# Pairing with a strand edge: lessons from a minibinder against RsbW

A phenylalanine on a helix gives this site much of its character. It offers an aromatic surface beside a strand, while acidic residues lie nearby on the same helix and the next. A binder here has to satisfy both greasy and charged neighbours, and also line up with the strand.

The target is the serine/threonine-protein kinase RsbW from Streptosporangiales. RsbW proteins are best known as anti-sigma factors, which hold a sigma factor inactive until it is needed. The binder is a 74-residue minibinder.

Target sequence: MLACRLRIDGQHASMAGVVADFVEVLAGEAGLDPRQTYWLRLATDEITTNIVQHGYRGSAGVVDIAGEVDQDEVRVRIEDDAPPFDPGGYDPEPRLSVPPHQRDEGGYGLLLAMGKVDEFHYEFADGRNRNTLIMRLRGGSDADGPGRR

Starting binder sequence: MKPKVYFYIERIKDKDDPKKIIYKVVFIVVGDDGKVLASFEGEISEEGLKKFYKFLKNFKKKGFEIIDLSKLLK

The two are predicted to dock like this:
């Protein structure tokens, strides 16, 4: 069981590369395949960017990112002190009246990445947003995909 | 003042497999104004440690001074 923690000052957006590197370490320790690694990294980056840009809006603020790896899954927990915001509650309907190539750039990445991780959970408790991403490992069972052939 | 990355690495034994060697890693990134920009703490494999050294090299290329805390904490 391995655990890592990363803390970022949200005012310094130049630390985005550190978040990506943090997820790469976790994914490597867990043995995620490249596709799982890509989606976990993208989801983590999109949530973190959303917190910095829309939650803190350029003000100083802490983003705490904790990663845990066990034999069944990788868990990434992202906590911040910004006002409550549930990414899963985001309503894309106003944006659907606009062609995809003309929509705001941030909304697509967040929705897509959240749909590609195995689990996403949001909670607001003790004055903090908590976003949990889970990617399951393919250990202990038949790895055979298709089944019908 | 110059921005800095302070790091500490300690070789330890895995609690679940004493034959497996893991590394306790800490690093702290400090900006040119003295503020802590980022901090990391974790236990990683030797493979993960290679990625950590790559992080340090990238910070050095960006002009950060790299400081090994184990040499300073005698």
């Amino acid at each position: 069981m391995l655990a890592c923690r990363l803390r970022i000052d949200g005012q310094h957006a130049s630390m985005a590369g550190v978040v990506a590197d943090f997820v790469e370490v976790l994914a490597g320790e867990a043995g995620l395949d490249p596709r799982q690694t890509y989606w976990l990294r993208l989801a983590t980056d999109e949530i973190t960017t959303n917190i910095v840009q829309h939650g803190y809006r350029g003000s100083a603020g802490v983003v705490d990112i904790a990663g845990e790896v066990d034999q069944d899954e990788v868990r990434v927990r992202i906590e911040d002190d910004a006002p409550p915001f549930d990414p899963g509650g985001y309503d894309p309907e106003p944006r659907l009246s606009v062609p995809p190539h003309q929509r705001d750039e941030g909304g697509y990445g967040l929705l897509l990445a959240m749909g590609k991780v195995d689990e996403f959970h949001y909670e607001f408790a003790d004055g903090r947003n908590r976003n949990t991403l889970i990617m399951r490992l393919r250990g202990g069972s038949d790895a055979d995909g298709p089944g019908r052939r | 003042m110059k921005p800095k990355v302070y790091f500490y690495i300690e070789r330890i034994k895995d609690k679940d497999d004493p034959k497996k060697i893991i590394y306790k890693v800490v690093f702290i990134v400090v900006g040119d104004d003295g503020k802590v920009l980022a901090s990391f703490e974790g236990e990683i494999s030797e493979e993960g440690l290679k990625k950590f050294y790559k992080f340090l090299k990238n910070f050095k290329k960006k002009g950060f001074e790299i400081i090994d805390l184990s040499k300073l904490l005698k």

The phenylalanine is target Phe22. In the starting design, binder Phe40 lay against it and against target Cys4. Around that contact, the backbone of binder strand 3 paired with a target strand: Leu37 with Asp9, Ser39 with Arg7, Glu41 with Arg5 and Glu43 with Ala3. Binder helix 1 added Phe55 against target Asp21 and Val25, and Phe59 against target Val18.

Structures and binding changes alike were computed, and no measurement has confirmed them. Each mutant below was built from the baseline, the best design up to that point, and replaced it only if predicted to bind better.

## The paired strand

The first mutant combined p.Phe40Glu and p.Glu43Thr. Phe40 covered target Cys4 and Phe22, while Glu43 shared a backbone-to-backbone hydrogen bond with target Ala3. Target engagement was predicted to be greatly reduced relative to the baseline, which stayed unchanged. Neither new side chain could be placed reliably in the model. A likely factor is that glutamate brings a charge to a spot where an aromatic ring had met a largely nonpolar surface.

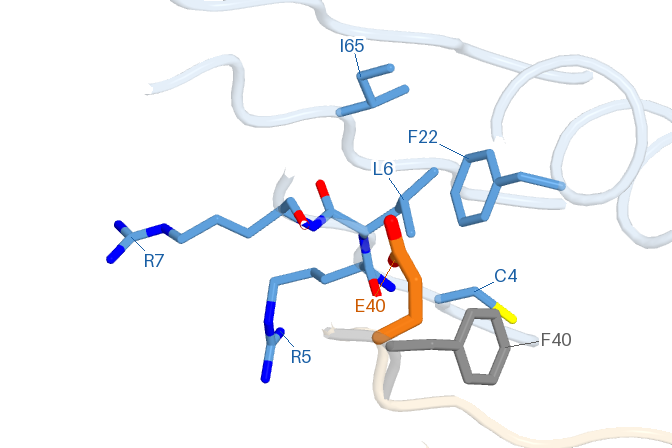
Close-up of p.Phe40Glu laid onto the earlier design's pose, with the old side chain in gray, the new one in orange and target residues, including Cys4 and Phe22, in blue. The close-ups each come from a single predicted structure, whose polar contacts are dashed; some don't hold up in repeat predictions, and the text doesn't count them.

Next came p.Ala38Arg with p.Glu41Arg. Ala38 made only light contact with target Arg7, Ile8 and Met15, and Glu41 paired through its backbone with target Arg5. The interaction made by this mutant was predicted to lose much of its strength against the baseline, so neither substitution was kept. The model gave no dependable placement for either arginine. At position 41, the new positive charge would probably be unwelcome so close to the target's own Arg5.

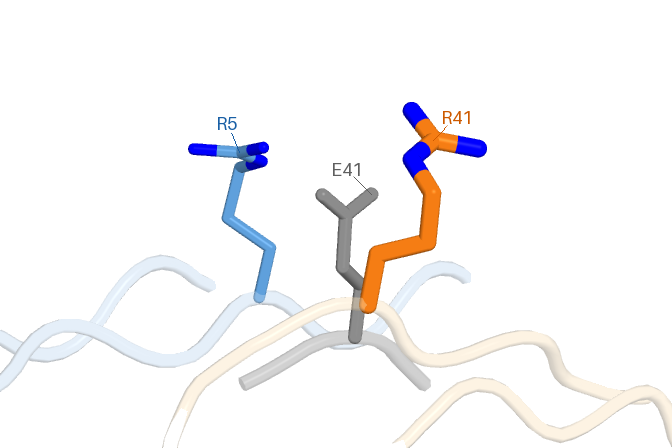
Close-up of p.Glu41Arg laid onto the earlier design's pose, with target Arg5 drawn.

The third mutant carried p.Ala38Asp and p.Phe40Trp. It altered the same light contact at Ala38 and the same aromatic contact with Cys4 and Phe22. Its binding was predicted to be far worse than that of the baseline, which remained in place. The contacts of the new residues could not be read with confidence. One plausible problem is the aspartate, whose charge would sit near the nonpolar side chains of target Ile8 and Met15.

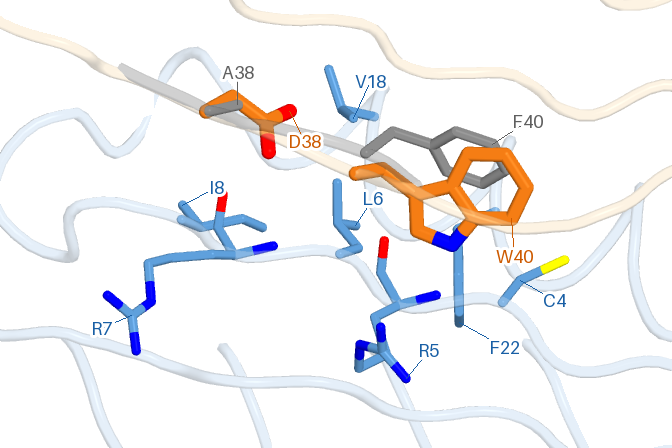
Close-up of p.Phe40Trp and p.Ala38Asp laid onto the earlier design's pose, with target residues including Cys4, Ile8 and Phe22 drawn.

Further along the strand, p.Gly42Pro was joined by p.Glu43Leu. Gly42 lightly touched target Ala3 and Cys4, and Glu43 held the backbone pairing with Ala3. The two substitutions together were expected to weaken the complex strongly, and the baseline was retained. Again, the modelled position of the changed residues was too uncertain to interpret. Proline has no backbone N–H to offer and fits poorly in paired strands, which may have contributed.

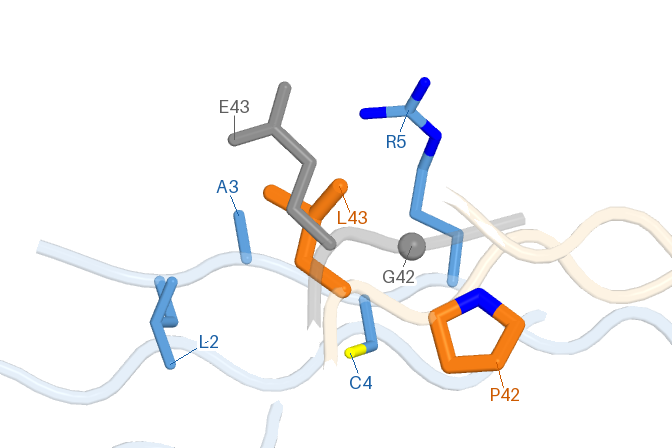
Close-up of p.Glu43Leu and p.Gly42Pro laid onto the earlier design's pose, with target Leu2, Ala3, Cys4 and Arg5 drawn.

## The loop beside Glu29

The next mutant paired p.Ser39Thr with p.Ser45Arg. Ser39 made a backbone pairing with target Arg7. Ser45, in the loop after the strand, bonded to target Glu29 through both its backbone and its side chain. With both substitutions in place, the design was predicted to become a much tighter binder, and both were carried forward into a new baseline.

Thr39 kept the pairing with Arg7. Arg45 kept the backbone bond to Glu29 and added a salt bridge with it, a side-chain bond to its backbone, and contact with target Leu2. Elsewhere, Lys51 gained a salt bridge with target Glu24 and contact with Gly28, and Asn58 gained a hydrogen bond to Asp21. The opposite charges of Arg45 and Glu29 offer a likely reason, though the two substitutions were not separated.

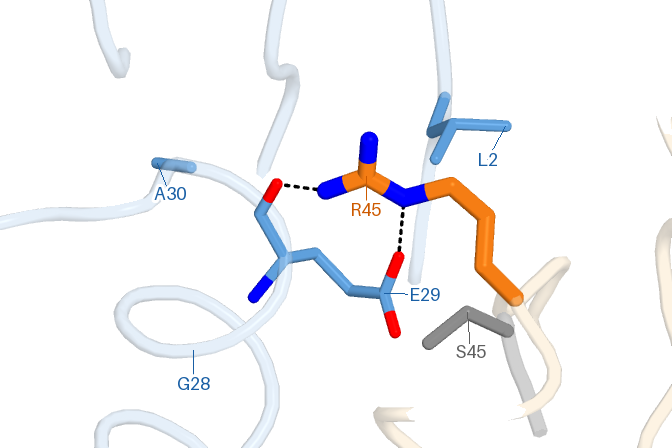
Close-up of p.Ser45Arg, with target Leu2, Gly28, Glu29 and Ala30 drawn.

From that baseline, p.Ala38Thr was combined with p.Thr39Leu. Ala38 now rested against target Ile8 and Met15, and Thr39 paired with Arg7. The predicted affinity for the target fell sharply, and neither change was retained. Leu39 preserved the backbone pairing, but Thr38 had only slight contact with Leu6, Arg7, Ile8 and Val18. Phe55 lost Phe22, Phe64 lost Ser14, and Lys62 lost its bond to the backbone of Ala16, while Gly48 gained a backbone bond to Glu29. The more polar threonine may suit the Ile8–Met15 surface less well than alanine.

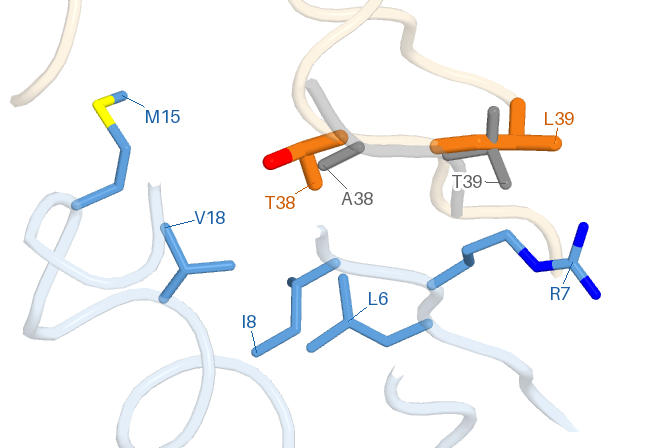
Close-up of p.Ala38Thr and p.Thr39Leu, with target Leu6, Arg7, Ile8, Met15 and Val18 drawn.

Then p.Leu37Asn was tried with p.Ile44His. Leu37 paired with target Asp9 and covered His12 and Met15, and Ile44 lay against Glu29. Engagement was predicted to be much reduced relative to the baseline, which was kept. Asn37 held all the earlier contacts and even gained a hydrogen bond to His12. His44, however, only grazed Cys4, Val25 and Glu29. Arg45 lost its backbone bond to Glu29, and Lys51 lost its salt bridge with Glu24. Lys62 exchanged a bond to the backbone of Ser14 for contact with Ala16, which Phe59 also reached. Exchanging two greasy side chains for polar ones may have cost more than the new bond returned.

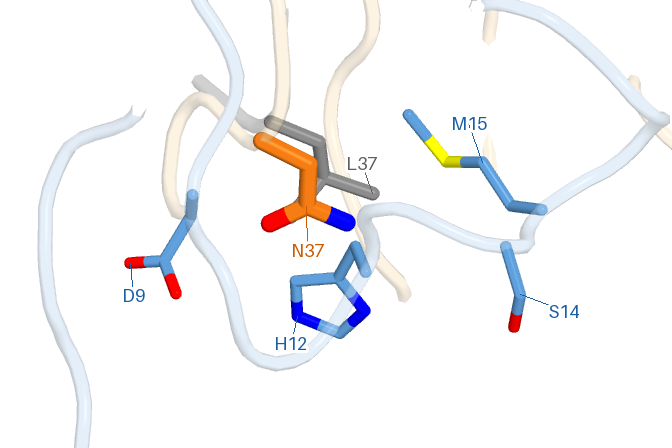
Close-up of p.Leu37Asn, with target Asp9, His12, Ser14 and Met15 drawn.

## Where strand and helix meet

The following mutant brought together p.Ile44Glu and p.Phe59His. Ile44 lay against target Glu29, and Phe59, on helix 1, against Val18. The mutant's interaction was predicted to be far weaker than the baseline's, and the baseline stood. The model did not settle either new side chain. Placing Glu44 near the target's Glu29 would bring like charges together, a probable penalty.

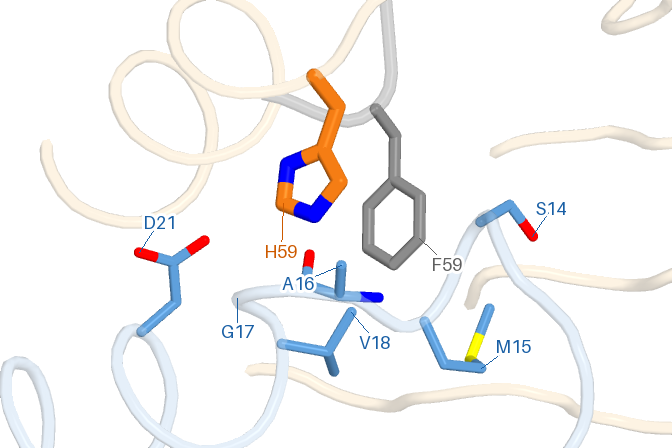
Close-up of p.Phe59His laid onto the earlier design's pose, with target residues including Met15, Val18 and Asp21 drawn.

Another mutant joined p.Leu37Met to p.Asn58Asp. Leu37 made its usual contacts with Asp9, His12 and Met15, while Asn58 was hydrogen-bonded to target Asp21. Binding was predicted to be much worse than that of the baseline, so both original residues stayed. Met37 kept the Asp9 pairing and His12 but lost Met15. Asp58 put a negative charge close to the negative Asp21, a likely source of repulsion. Lys51 also lost Glu24 and Gly28, and Phe55 lost Phe22.

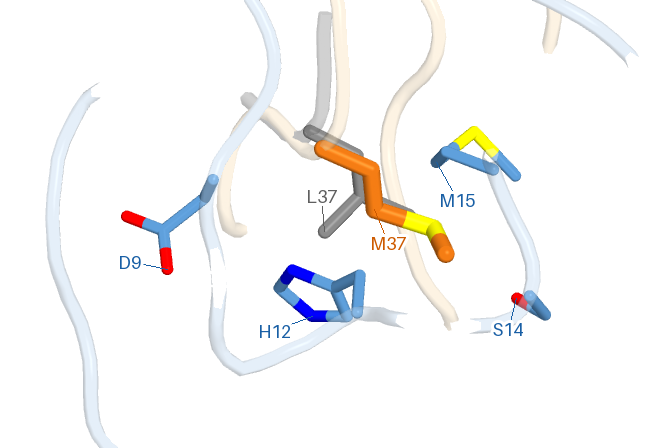
Close-up of p.Leu37Met, with target Asp9, His12, Ser14 and Met15 drawn.

Tryptophan returned in p.Phe40Trp, this time with p.Phe64His. Phe40 touched Cys4 and Phe22, and Phe64 touched Ser14. The pair was expected to weaken the complex severely, and neither substitution was adopted. Trp40 still met Phe22 but moved from Cys4 towards Asp21 and Val25, while His64 had no lasting contact. Ile44 left Glu29, Arg45 lost its bond to that residue's backbone, and Phe55 left Phe22. Gly48 gained a backbone bond to Glu29. Tryptophan's extra bulk may have disturbed its surroundings.

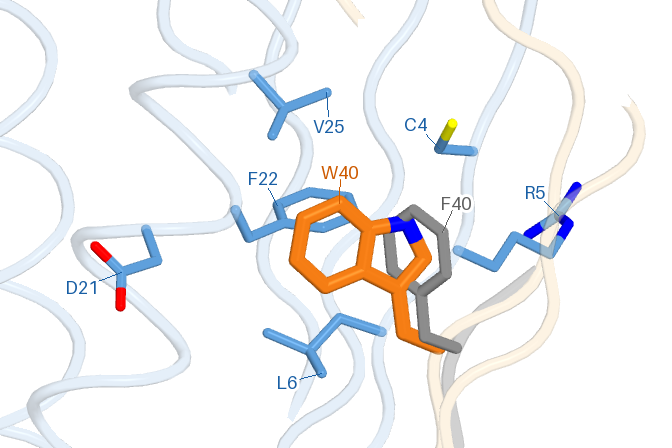
Close-up of p.Phe40Trp, with target residues including Cys4, Asp21, Phe22 and Val25 drawn.

A subtler pair followed: p.Leu37Val and p.Phe52Met. Leu37 had the contacts already described, and Phe52 only skimmed target Val25. The mutant was predicted to become a much weaker binder, leaving the baseline as it was. Yet Val37 kept every contact of leucine, and Met52 settled more firmly against Val25. The losses lay elsewhere, with Lys51 giving up Glu24 and Gly28, and Phe55 giving up Phe22. The contacts at the changed positions do not explain the size of the drop.

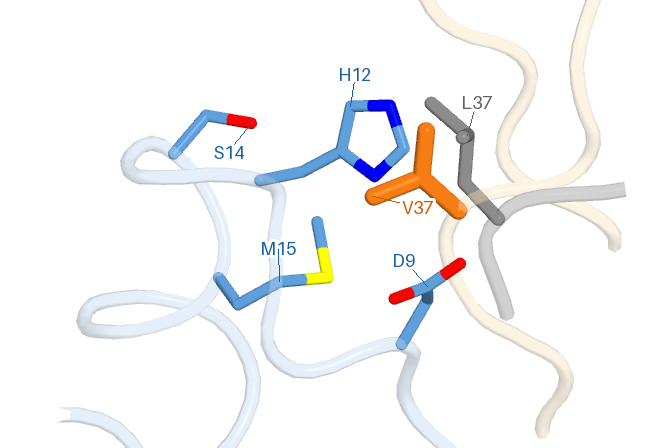
Close-up of p.Leu37Val, with target Asp9, His12, Ser14 and Met15 drawn.

Position 37 changed again in p.Leu37Gln, together with p.Phe59Tyr. Leu37 bridged Asp9, His12 and Met15, and Phe59 lay on Val18. Predicted affinity fell steeply, and the baseline was unchanged. Gln37 reproduced leucine's contacts, but Tyr59 met Met15 and Val18 only lightly. Phe55 lost Phe22, and Lys62 lost its bonds to the backbones of Ser14 and Ala16. Glutamine's polar side chain may be a poorer partner for Met15 than leucine.

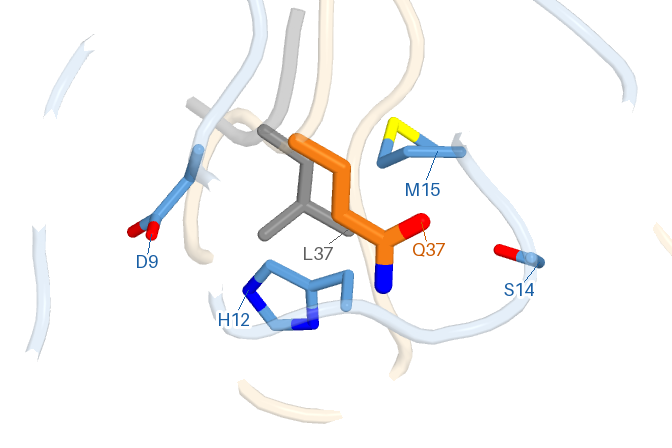
Close-up of p.Leu37Gln, with target Asp9, His12, Ser14 and Met15 drawn.

## The helix over Asp21 and Phe22

The next mutant contained p.Phe40Val and p.Phe55Arg. Phe40 covered Cys4 and Phe22, and Phe55 touched Val18, Asp21 and Phe22. Engagement was predicted to be far below that of the baseline, which was kept. Arg55 formed a salt bridge with Asp21, bonded to the backbone of Gly17 and lay against both residues. Val40 reached only Leu6, although Val29 gained Met15. Lys51 lost Gly28, Asn58 lost Asp21, and Lys62 lost the backbone of Ser14. The new salt bridge probably did not make up for the lost aromatic contact with Phe22.

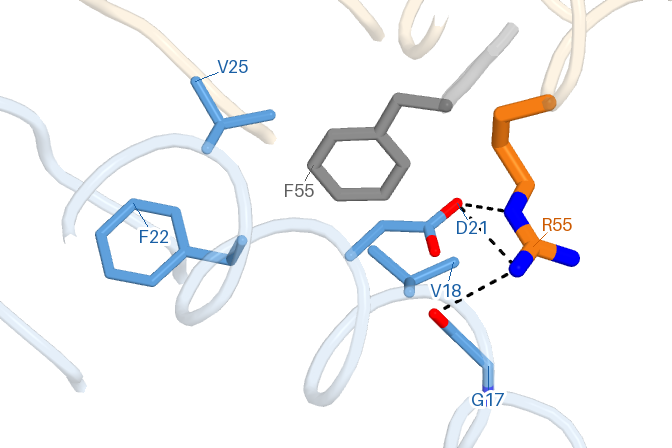
Close-up of p.Phe55Arg, with target Gly17, Val18, Asp21, Phe22 and Val25 drawn.

Milder changes came with p.Leu37Ile and p.Phe40Tyr, at positions contacting Asp9, His12 and Met15, and Cys4 and Phe22, respectively. The interaction was predicted to keep about the same strength as the baseline, so the substitutions were not carried forward. Ile37 retained leucine's contacts, and Tyr40 retained those of phenylalanine while adding Leu6. Ile22 gained Leu2 and Ile44 gained Val25, but Lys51 lost its salt bridge with Glu24. Tyrosine's aromatic ring plausibly helped preserve the contact with Phe22.

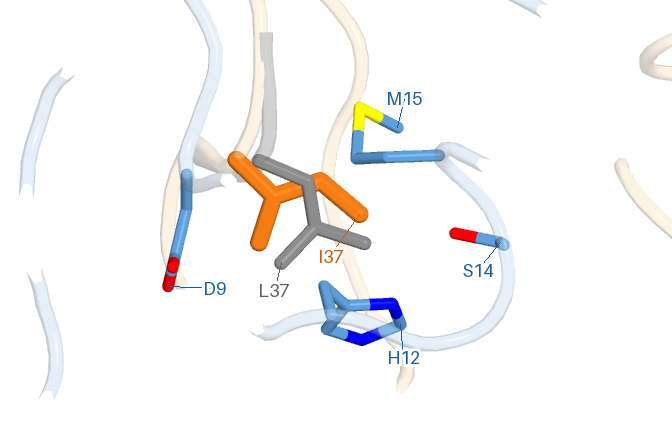
Close-up of p.Leu37Ile, with target Asp9, His12, Ser14 and Met15 drawn.

Charge was reversed in p.Glu41Lys, alongside p.Phe55Val. In the baseline, Glu41 combined its backbone pairing with a salt bridge to Arg5, and Phe55 touched Val18, Asp21 and Phe22. Binding was predicted to be much worse than that of the baseline, and neither change was kept. Lys41 retained only the backbone pairing, and Val55 only Asp21. Asn58 lost Asp21, and Lys62 lost the backbones of Ser14 and Ala16, while Phe27 gained Val18 and Val29 gained Met15. Lysine beside Arg5 replaces attraction with likely repulsion.

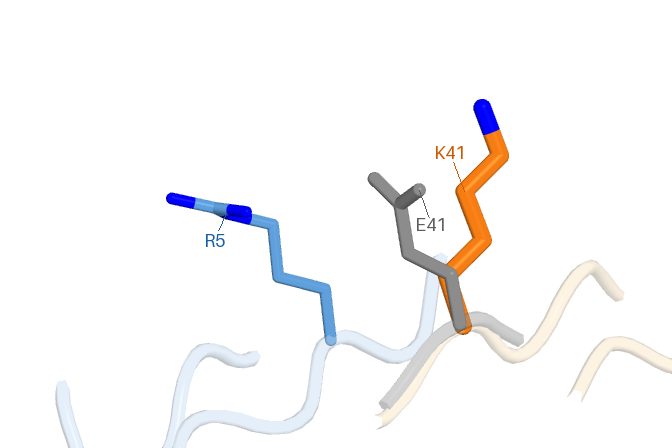
Close-up of p.Glu41Lys, with target Arg5 drawn.

Position 55 was altered once more in p.Phe55Met, with p.Ile9Thr on strand 1. Phe55 had the same three contacts, whereas Ile9 had no steady contact with the target. Together the substitutions were expected to strengthen the complex clearly, though less dramatically than the Arg45 mutant had, and both joined the baseline.

Met55 kept Asp21 and Phe22 but released Val18, and Thr9 remained away from the target. Phe40 gained Leu6, and Lys62 gained Ser14. Lys51 exchanged its salt bridge with Glu24 for simple contact and lost Gly28, while Leu37 lost Met15. Methionine's nonpolar side chain may suit Phe22, but any share due to Thr9 is unknown.

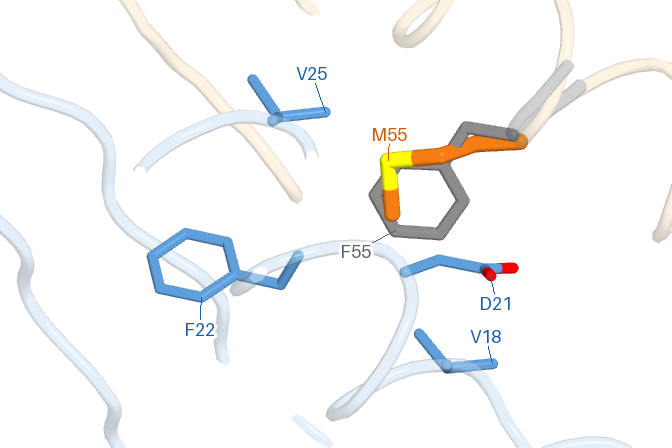
Close-up of p.Phe55Met, with target Val18, Asp21, Phe22 and Val25 drawn.

On this newer baseline, p.Val29Ala was combined with p.Phe59Tyr. Val29 touched Met15 only lightly, and Phe59 lay against Met15 and Val18. The mutant was predicted to become a much weaker binder, and the baseline was left intact. Ala29 had no steady contact. Tyr59 gained a hydrogen bond to His12 and kept Val18, but lost Met15. Ala38 left Ile8 and Met15, and Met55 left Phe22. Phe40 gained Val25, Gly48 gained a backbone bond to Glu29, and Lys51 regained its salt bridge with Glu24. The loss of nonpolar contact around Met15 may have outweighed these gains.

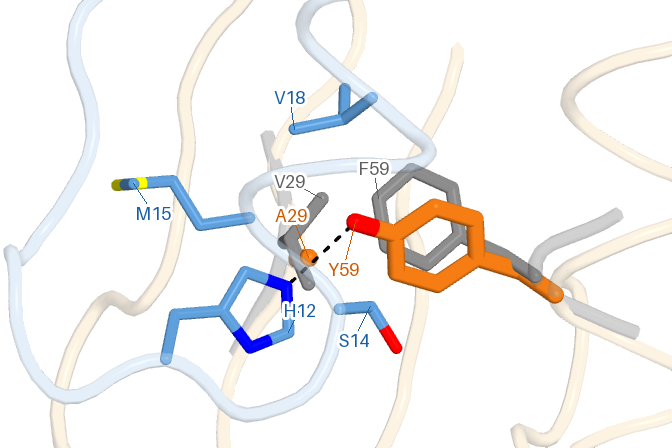
Close-up of p.Phe59Tyr and p.Val29Ala, with target His12, Ser14, Met15 and Val18 drawn.

The best design overall was therefore the baseline carrying p.Ser39Thr, p.Ser45Arg, p.Ile9Thr and p.Phe55Met. It was predicted to bind far better than the starting design.

Final binder sequence: MKPKVYFYTERIKDKDDPKKIIYKVVFIVVGDDGKVLATFEGEIREEGLKKFYKMLKNFKKKGFEIIDLSKLLK

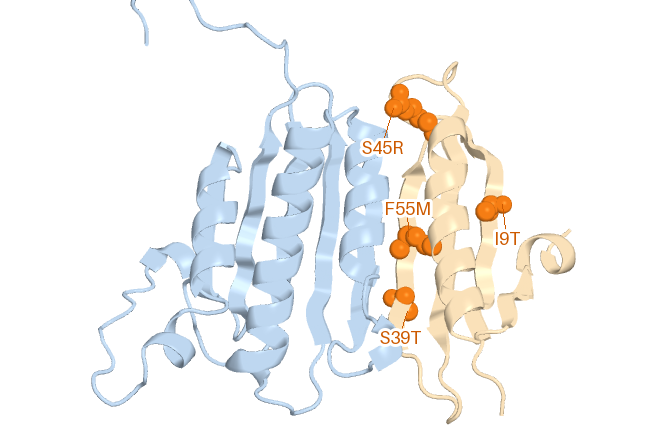
The whole final complex, with the target in pale blue, the binder in pale orange and the side chains that differ from the start as orange spheres.

## What this target wants from a binder

The predictions favor a binder strand whose backbone pairs with target Ala3, Arg5, Arg7 and Asp9. Pairing alone is not enough, since several mutants kept it and still fared badly. Substitutions also came in pairs, so the lessons for single positions remain tentative.

Position 40 favors a phenylalanine against Cys4 and Phe22. Tyrosine was tolerated alongside Ile37, while mutants with tryptophan, valine or glutamate were predicted to be much weaker. Position 41 favors glutamate opposite Arg5, and both positively charged replacements appeared in much weaker mutants. At 37, leucine is the safest choice, with isoleucine tolerated. Small Ala38 and flexible Gly42 are also worth keeping, as is a nonpolar residue at 44.

Near the acidic patch, the predictions favor Arg45 at Glu29, Lys51 near Glu24 and Asn58 at Asp21. Added negative charge should be avoided here. Along the helix, they favor methionine at 55, touching Asp21 and Phe22, and phenylalanine at 59, against Met15 and Val18. Lys62 bonding to the backbones of Ser14 and Ala16, and Phe64 beside Ser14, complete the contact. A new polar bond is not a sure gain: Asn37, Arg55 and Tyr59 each made one in a mutant predicted to be much weaker.